Designing an antibody Fv against a DUF1330 protein

The target is a DUF1330 domain-containing protein from Sphingomonadales: MTAYLIVTARIDDPDAFAAYVEAVQPLIAEHGGKLVGRGTPPVVLEGDWPWHTVGVLTFPSMEAAERFWHSPEYVEVKKLREGNSQFQVLLAQANA

The starting binder, with its heavy and light chains each numbered sequentially: VH: QVQLQQSRAELARPGASVKMSCKASGYNSNKWGKQWVKQRPGQALEWIGYILPVIGFTKNNQKFKDKATLTADKSSSTAYMQLSSLTSDDSAVYYCARSHSLKTYWGQGTTLTVSS VL: DIVLTQSPAILSVTPGDSVSLSCRASQSFNDYLHWYQQRSHESPRLLITYESNLNSGIPSRFSGNGSGTDFTLNINSVETEDFGMYFCQQNGYFPYTFGGGTKLEIK

A model of the two together, with the target as the first chain:
């Protein structure tokens, strides 16, 4: 069952964020993840939306997404974005 | 300016090992991944592996698992690739490159000649 | 492994011609497809990132498009400096792979 990893972010240091994006791509791919939408600026249709970046990834299953998220490699790569951006990340399963 | 300076050409005998270097300057290179690429004369580029010095992450192409070892020295901003058990098939130009998700910088290449 | 097949292997043209170089992937992947130029005895030079984004300092006569498994590099009005080898690369899945290349040569 396809899983969705939904990322919203405010990027305080674009150069440091770019380093994170480069480093995380191979880890996403290794766990079967695919970027469905690149972090283009969202268009706000309703409400207040403070996040400048929205990313959507798919994984072949919730298990695969969780394996990626908790992998020792990702734990290390995540440090590249600490202190230079603010992230909110959701993992949701597609319709049954 | 970001520059990647690779070590000089190598001449080696079959069965030997060589260690090549790729020194970065002009930016904090430890935060950026380095790729290593092989190119035999007149042939396509072949990806060997990737190293991200700041977190000690490496990933090797399985084809080069027992051939190439990637390391880095963060204090000198230098990445290394050691090639072992050399054969004539290892004769090639080897490039290091900063990953291309934003901007890509390639070293000038190191030519390795393996002959008896 | 994702196999990238480039065609044609050799493309002979006259300066001023417009050309398209093909890169086909063995399976679908995201937009992690990049194009490089390599002149004789030089390091590769990045032209296009993520299928269609022109790299800084690259002339606007170069463009890229495609998705899924089929990707194209376009050169509008080839100049004499454009002759050489062209490679596609994917970095969406390990191992990263390159296409076999297309040689652009003067007719």
């Amino acid at each position: 069952m396809t899983a969705y990893l939904i990322v919203t972010a405010r990027i305080d240091d674009p150069d440091a964020f770019a380093a994170y994006v480069e480093a995380v791509q191979p880890l996403i791919a290794e766990h079967g993840g695919k970027l469905v939408g690149r972090g283009t600026p969202p268009v706000v249709l309703e409400g207040d939306w403070p996040w400048h970046t929205v990313g959507v990834l798919t994984f072949p299953s919730m298990e695969a997404a969780e394996r990626f998220w908790h992998s020792p490699e990702y734990v290390e790569v995540k440090k590249l974005r600490e202190g230079n951006s603010q992230f909110q990340v959701l993992l949701a399963q597609a319709n049954a | 300016q970001v520059q990647l300076q690779q070590s000089r050409a190598e001449l080696a005998r079959p069965g030997a090992s060589v260690k090549m270097s790729c020194k970065a300057s002009g930016y904090n290179s430890n935060k950026w991944g380095k790729q290593w690429v092989k190119q035999r004369p007149g042939q396509a580029l072949e990806w060997i592996g990737y190293i991200l010095p700041v977190i000690g992450f490496t990933k090797n192409n399985q084809k080069f698992k027992d051939k190439a070892t990637l390391t880095a020295d963060k204090s000198s901003s230098t990445a290394y690739m050691q090639l072992s058990s050399l054969t004539s098939d290892d004769s090639a130009v080897y490039y290091c490159a900063r990953s291309h998700s934003l901007k890509t910088y390639w070293g000038q290449g190191t030519t390795l000649t393996v002959s008896s | 492994d994702i196999v990238l097949t480039q065609s044609p292997a050799i493309l002979s043209v006259t300066p001023g011609d417009s050309v398209s170089l093909s890169c086909r992937a063995s399976q679908s992947f995201n937009d992690y497809l990049h194009w490089y130029q390599q002149r004789s005895h030089e390091s590769p030079r990045l032209l296009i990132t993520y299928e269609s984004n022109l790299n800084s300092g690259i002339p606007s006569r170069f463009s890229g498009n495609g998705s899924g498994t089929d990707f194209t590099l376009n050169i509008n009005s080839v100049e004499t400096e454009d002759f050489g080898m062209y490679f596609c690369q994917q970095n969406g899945y390990f191992p990263y792979t390159f296409g076999g290349g297309t040689k652009l040569e003067i007719k």

All structures here are computed, and every effect on binding is a prediction, not a measurement.

1. After heavy S99D, the predicted affinity for the target is lower. In the parent sequence, this CDR-H3 serine rests against target E22 and hydrogen bonds to it. The mutant cannot be placed reliably on the target, but repulsion between aspartate and glutamate is a likely cause. The serine stays.

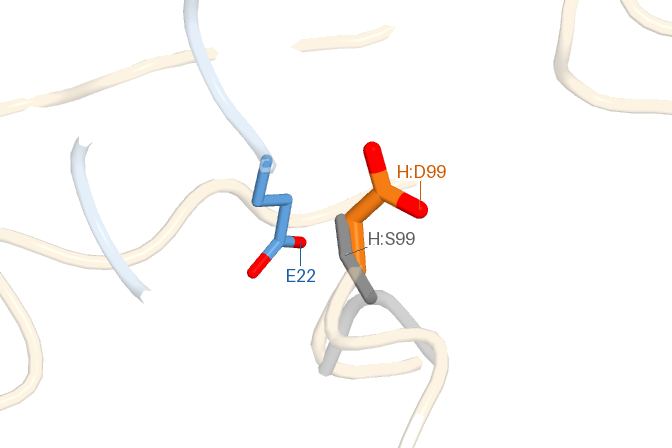
Heavy S99D laid onto the parent's pose near target E22, with the old side chain gray, the new one orange and the target's residues blue. Here and below, any dashes link polar atoms that lie close in one sampled model; some don't hold up in repeat predictions, and the text doesn't count them.

2. Following heavy Y27T+Y50F, the binder is expected to bind less tightly. Heavy Y27 in CDR-H1 has no consistent target contact, and heavy Y50 in CDR-H2 only brushes target E22 and A23. With the mutant's placement uncertain, these sparse contacts do not explain the loss. Neither mutation is kept.

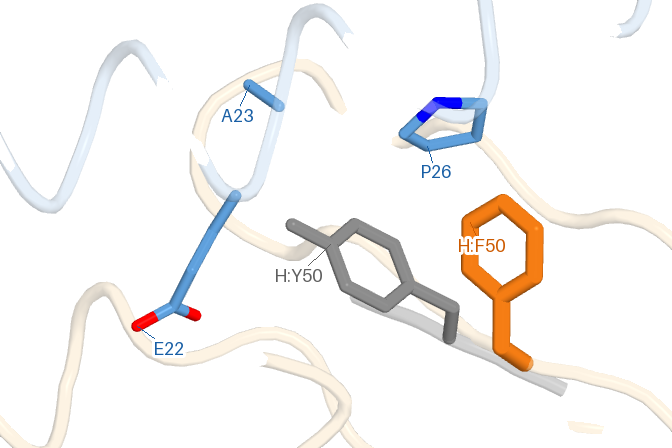
Heavy Y50F with target E22, A23 and P26.

3. Introducing heavy Y50G decreases the modelled affinity. Glycine removes the whole ring that skims target E22 and A23, and no dependable binding geometry emerges. The tyrosine may support neighbouring binder residues despite its slight contact with the target, and it is retained.

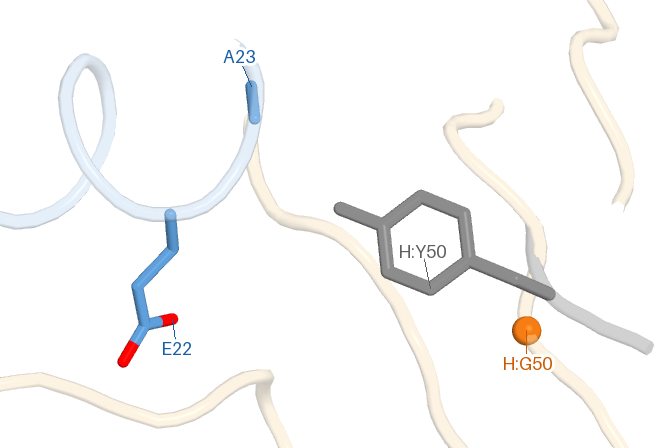
Heavy Y50G with target E22 and A23.

4. Once heavy S101D is made, the binder is predicted to bind about as before. This CDR-H3 serine lies against target E22 and hydrogen bonds to it, whereas aspartate only grazes target A18. Light N30 also loses its packing against target L35. The contacts do not show why these losses are tolerated, and the parent sequence is unchanged.

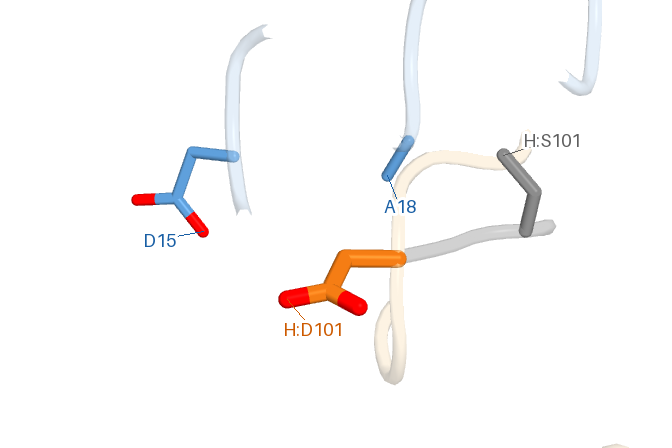
Heavy S101D with target D15 and A18, the parent laid onto the mutant's pose.

5. With light D31H in place, the binder is predicted to underperform the parent sequence. The CDR-L1 aspartate sits against target R38 and forms a salt bridge with it. Histidine is mostly neutral and probably cannot replace that attraction, although the mutant's contacts are too uncertain to read. The aspartate stays.

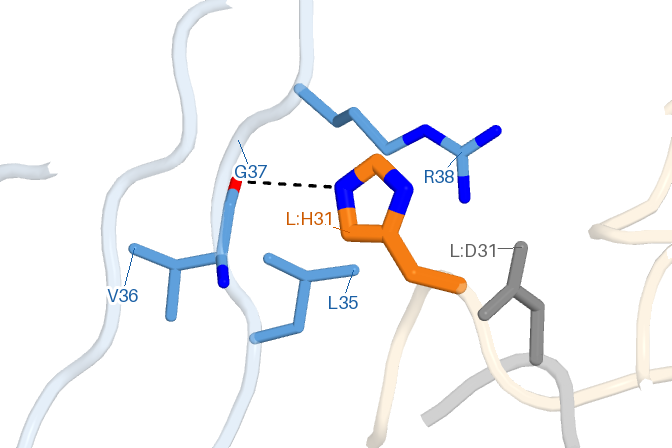
Light D31H with target L35, V36, G37 and R38.

6. After heavy S99E+S101H, the computed affinity is lower. Both serines hydrogen bond to target E22, and the mutant finds no convincing fit. Extra bulk and a negative charge near that glutamate are plausible causes, but their effects cannot be separated. Both mutations are dropped.

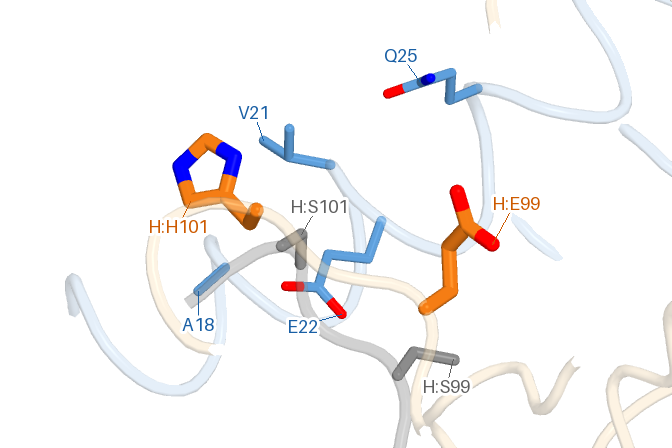
Heavy S99E+S101H with target A18, V21, E22 and Q25.

7. Following light N91S+Y96W, the binder is expected to bind more tightly. In CDR-L3, the asparagine grazes target Q25, and the serine grazes both Q25 and P26. The tyrosine only just reaches target P26, while the larger tryptophan presses against target E22. Light Y32 gains a hydrogen bond to target Q25, although packing is lost between light N30 and target L35, and between light Y50 and target R38. The broader ring may fill the interface better, but neither mutation is tested alone. Both enter the parent sequence.

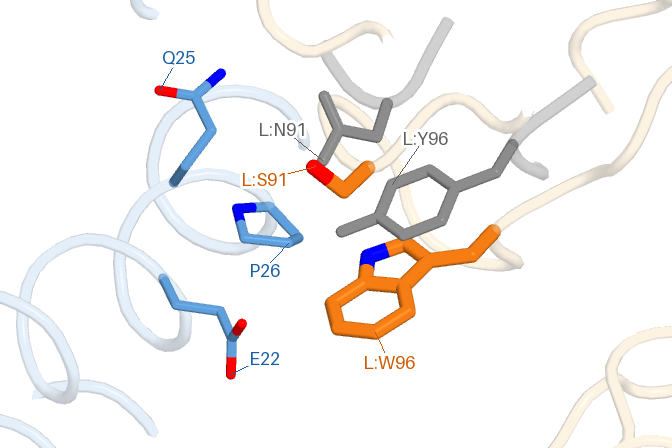
Light N91S+Y96W with target E22, Q25 and P26.

8. Introducing heavy I55L + light G92T decreases the predicted affinity. In CDR-H2, leucine covers target E76, V77 and L80 just as isoleucine does. In CDR-L3, the glycine's backbone hydrogen bond to target Q25 gives way to faint threonine contacts with target Q25, P26 and A29. That lost bond may outweigh new packing between light D31 and target R38, though either mutation could be responsible. Neither is kept.

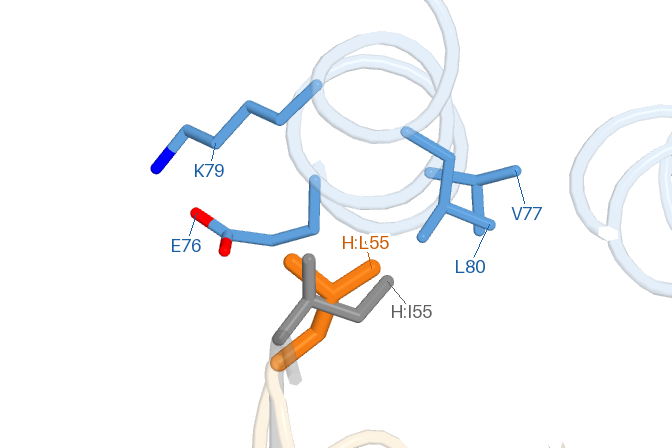
Heavy I55L with target E76, V77, K79 and L80.

9. Once light G92Y is made, the modelled binder holds the target more tightly. Tyrosine also gives up the backbone hydrogen bond to target Q25, but it lies against target Q25 and A29, and its broad ring plausibly repays the loss. Elsewhere, heavy I55 reaches target K79 and heavy H100 meets target A18, while heavy S99 loses its hydrogen bond to target E22. This mutant becomes the parent sequence.

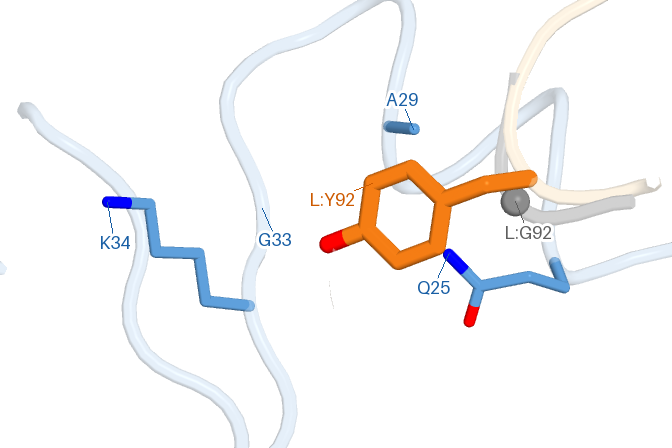
Light G92Y with target Q25, A29, G33 and K34.

10. With heavy W32F in place, the binder is predicted to roughly match the parent sequence. The CDR-H1 tryptophan covers target D15 and A19, while phenylalanine keeps only D15. A smaller aromatic ring seems sufficient here, but it brings no clear gain and tryptophan stays.

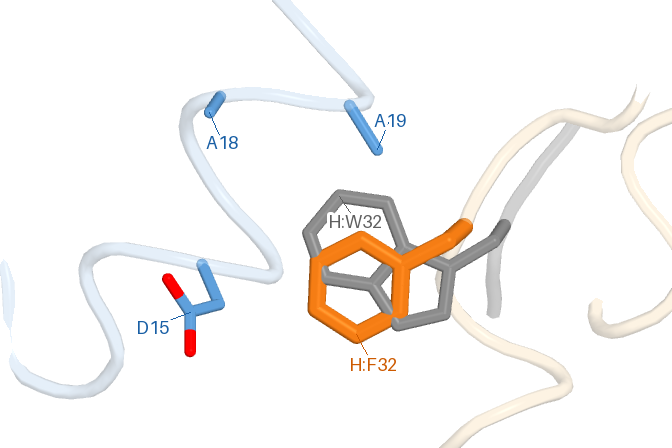
Heavy W32F with target D15, A18 and A19.

11. After heavy G56D+S101E, the predicted affinity is much lower. Heavy position 56 in CDR-H2 makes no lasting target contact in either form. Heavy position 101 trades what is now a faint touch on target E22 for a salt bridge with target R38. However, heavy K31 loses its salt bridge to target D13, and heavy I55 and F57 lose their packing against target K79 and V77, respectively. A new charge pair apparently need not compensate for losses elsewhere. Both mutations are discarded.

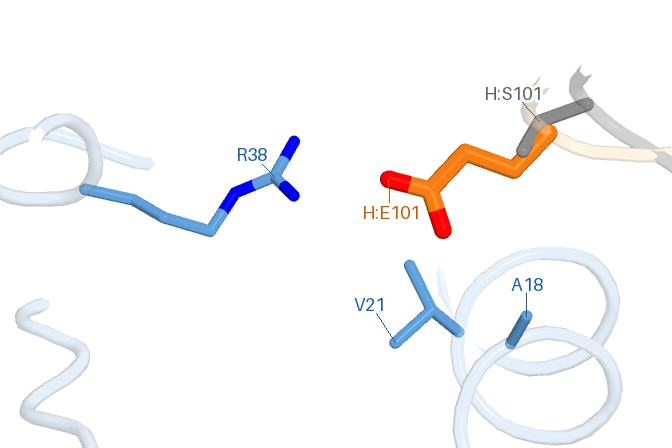
Heavy S101E with target A18, V21 and R38.

12. Following heavy K31G+S99G, the binder is expected to bind more tightly. In CDR-H1, the lysine's salt bridge to target D13 gives way to glancing contacts with target A19, A23 and L80, while heavy position 99 skims target E22 before and after. The binder also shifts on the target. Heavy W32 settles against target E22, heavy Y50 trades a hydrogen bond to E22 for packing against target P26, heavy L52 moves from target L80 to A23, and heavy I55 leaves target K79. Removing side chains may allow a better overall seating, though neither glycine can be credited alone. Both are carried forward.

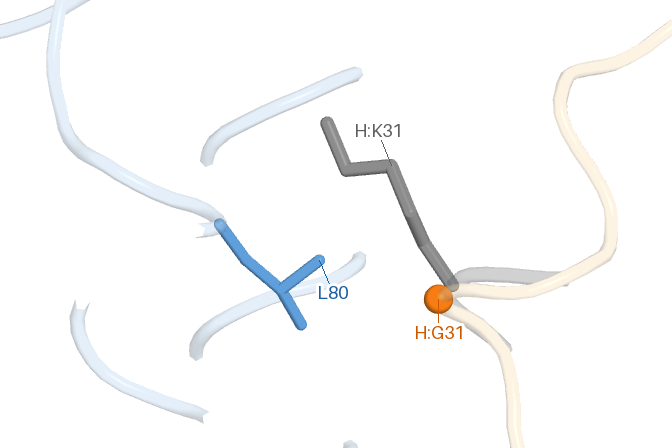
Heavy K31G with target L80, the parent laid onto the mutant's pose.

13. Introducing light Y92W increases the computed affinity. In the parent sequence, tyrosine rests on target A29 and hydrogen bonds to the backbone of target G33. Tryptophan spreads across target Q25, I28, A29, K34 and L35, and its own backbone hydrogen bonds to Q25. The indole seems well sized to span the target's helix and adjoining loop. Light N30 and Y32 gain packing against target K34 and L35, respectively, while heavy H100 loses its packing against target Q25 and its bond to the backbone of target E22. Tryptophan joins the parent sequence.

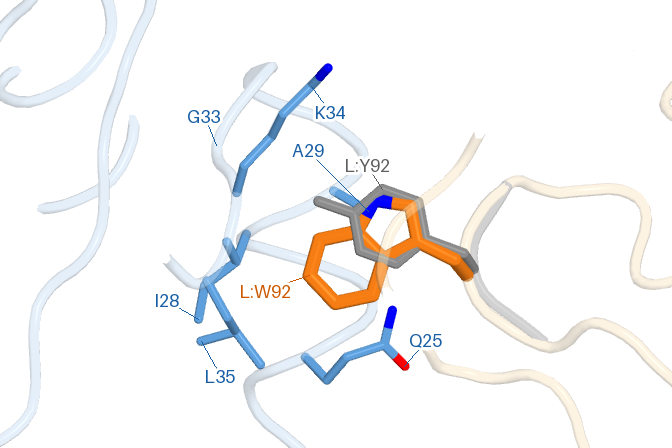
Light Y92W with target Q25, I28, A29, G33, K34 and L35.

14. Once heavy G99P+S101E is made, the binder is predicted to bind more loosely. Proline meets target E22 more fully than glycine does, and the new glutamate lies against target A18 and E22. Yet the serine's hydrogen bonds to E22 vanish, heavy H100 loses packing and a hydrogen bond there, and heavy I55 leaves target V77. Packing seems a poor substitute for hydrogen bonds around a carboxylate. The pair is dropped.

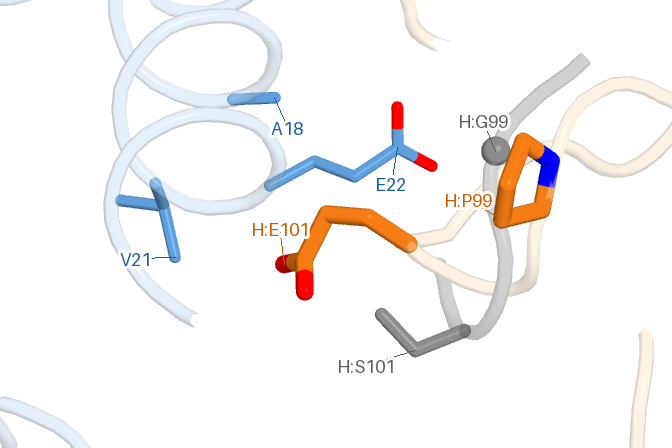
Heavy G99P+S101E with target A18, V21 and E22.

15. With light N30R+Y50E in place, the binder is expected to underperform the parent sequence. In CDR-L1, arginine stays against target L35 but loses K34, and its hydrogen bond goes to the backbone of target V36 instead of L35. In CDR-L2, glutamate keeps the tyrosine's contact with target R38 and adds a salt bridge. Heavy H100 regains contacts with target Q25 and the E22 backbone, but heavy S101 loses a hydrogen bond to E22 and light Y32 leaves target L35. The losses presumably outweigh the gains, and neither mutation is kept.

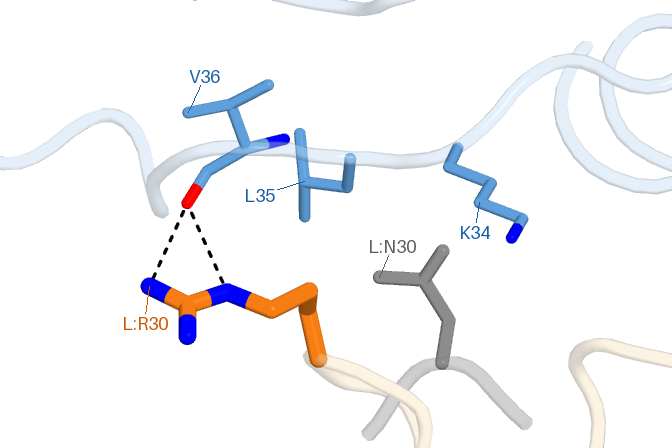
Light N30R with target K34, L35 and V36.

16. After heavy G99D, the modelled affinity is much lower. Where glycine only grazes target E22, aspartate pushes a like charge against it. Heavy H100 loses its packing and hydrogen bonds with E22, although heavy S101 gains packing there and light Y32 meets target R38. As with heavy S99D, repulsion is the likely cause, and glycine stays.

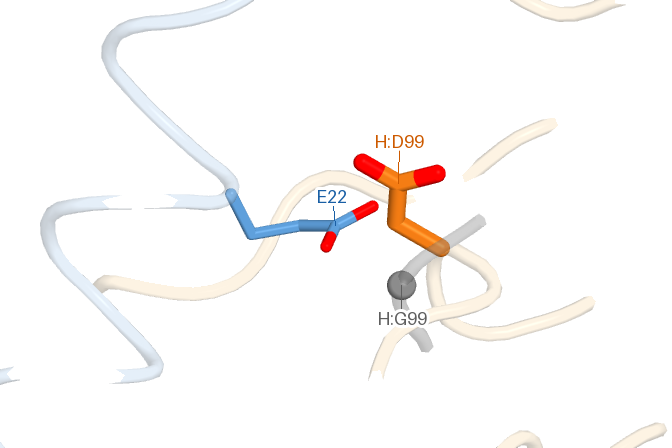
Heavy G99D with target E22.

17. Following heavy S101E + light Y93F, the binder is predicted to bind less tightly. Glutamate replaces the serine's hydrogen bonds to target E22 with close contact between like charges, and heavy H100 also loses a hydrogen bond there. In CDR-L3, tyrosine brushes target A29 and K34, phenylalanine brushes only A29, and light N30 loses its packing against K34 too. Repulsion is a reasonable suspect, but it is not isolated. The parent sequence stands.

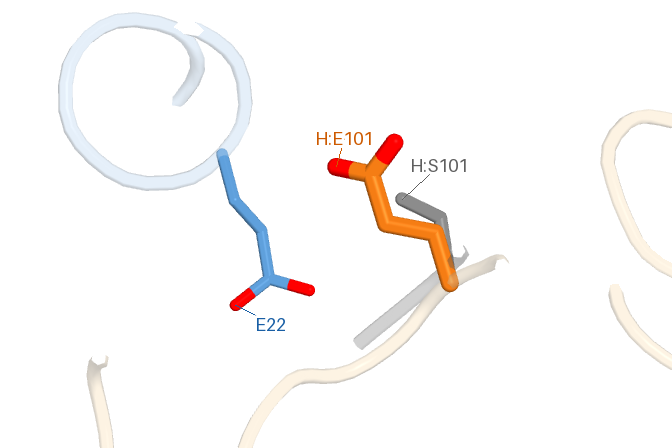
Heavy S101E with target E22.

18. Introducing heavy G99P + light W92L sharply decreases the predicted affinity. The mutant has no trustworthy placement, so only the old contacts can guide us. Leucine probably cannot cover the tryptophan's patch of target Q25, I28, A29, K34 and L35, and proline may constrain CDR-H3 where glycine skims target E22. Both mutations are rejected.

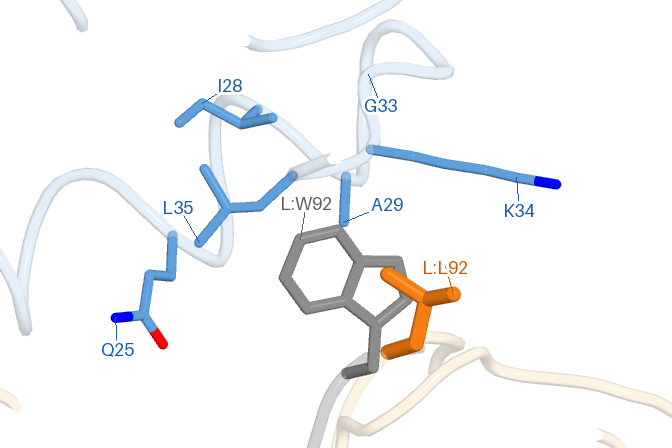
Light W92L with target Q25, I28, A29, G33, K34 and L35.

The best design is mutant 13, which carries heavy K31G+S99G and light N91S+G92W+Y96W and is predicted to bind far better than the starting binder: VH: QVQLQQSRAELARPGASVKMSCKASGYNSNGWGKQWVKQRPGQALEWIGYILPVIGFTKNNQKFKDKATLTADKSSSTAYMQLSSLTSDDSAVYYCARGHSLKTYWGQGTTLTVSS VL: DIVLTQSPAILSVTPGDSVSLSCRASQSFNDYLHWYQQRSHESPRLLITYESNLNSGIPSRFSGNGSGTDFTLNINSVETEDFGMYFCQQSWYFPWTFGGGTKLEIK

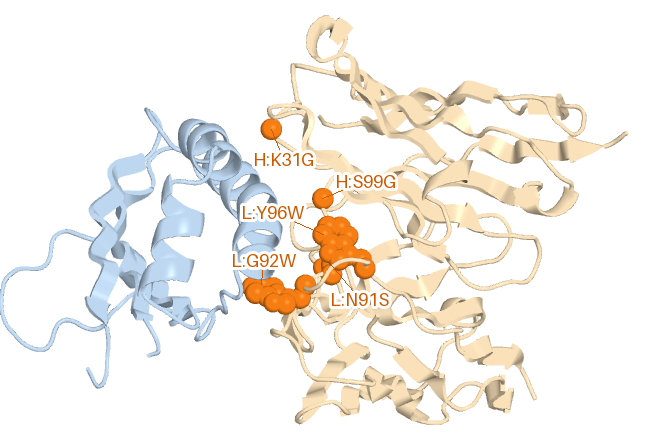
The final complex, with the target pale blue, the binder pale orange and the side chains that differ from the start as orange spheres.

The predictions favor a binder that offers hydrogen bonds to target E22 and aromatic surface to the surrounding helix and loop. In the confidently modelled final interface, heavy H100 and S101 supply those bonds, with glycine at heavy position 99 beside them. Light position 92 favors a large ring, as single mutations improve it from glycine to tyrosine to tryptophan. Heavy W32, where phenylalanine also serves, covers target A18, A19 and E22. Heavy Y50 and light F94 meet target P26, and light Y32 spans target Q25 and L35.

Around this core, aliphatic heavy L52 rests on target A23, and heavy I55 on target E73, E76 and V77. Polar light N30 bonds to the backbone of target L35, basic heavy K59 pairs with target E30, and acidic light D31 pairs with target R38 alongside light Y50.

The predictions argue against an acid at heavy position 99, stripping the ring from heavy Y50, or exchanging light D31 for histidine. Glutamate at heavy position 101 is also suspect, since every mutant carrying it fares worse, although it is never tested alone and aspartate there is tolerated in the starting binder. They do not favor adding a salt bridge at the cost of established hydrogen bonds and packing.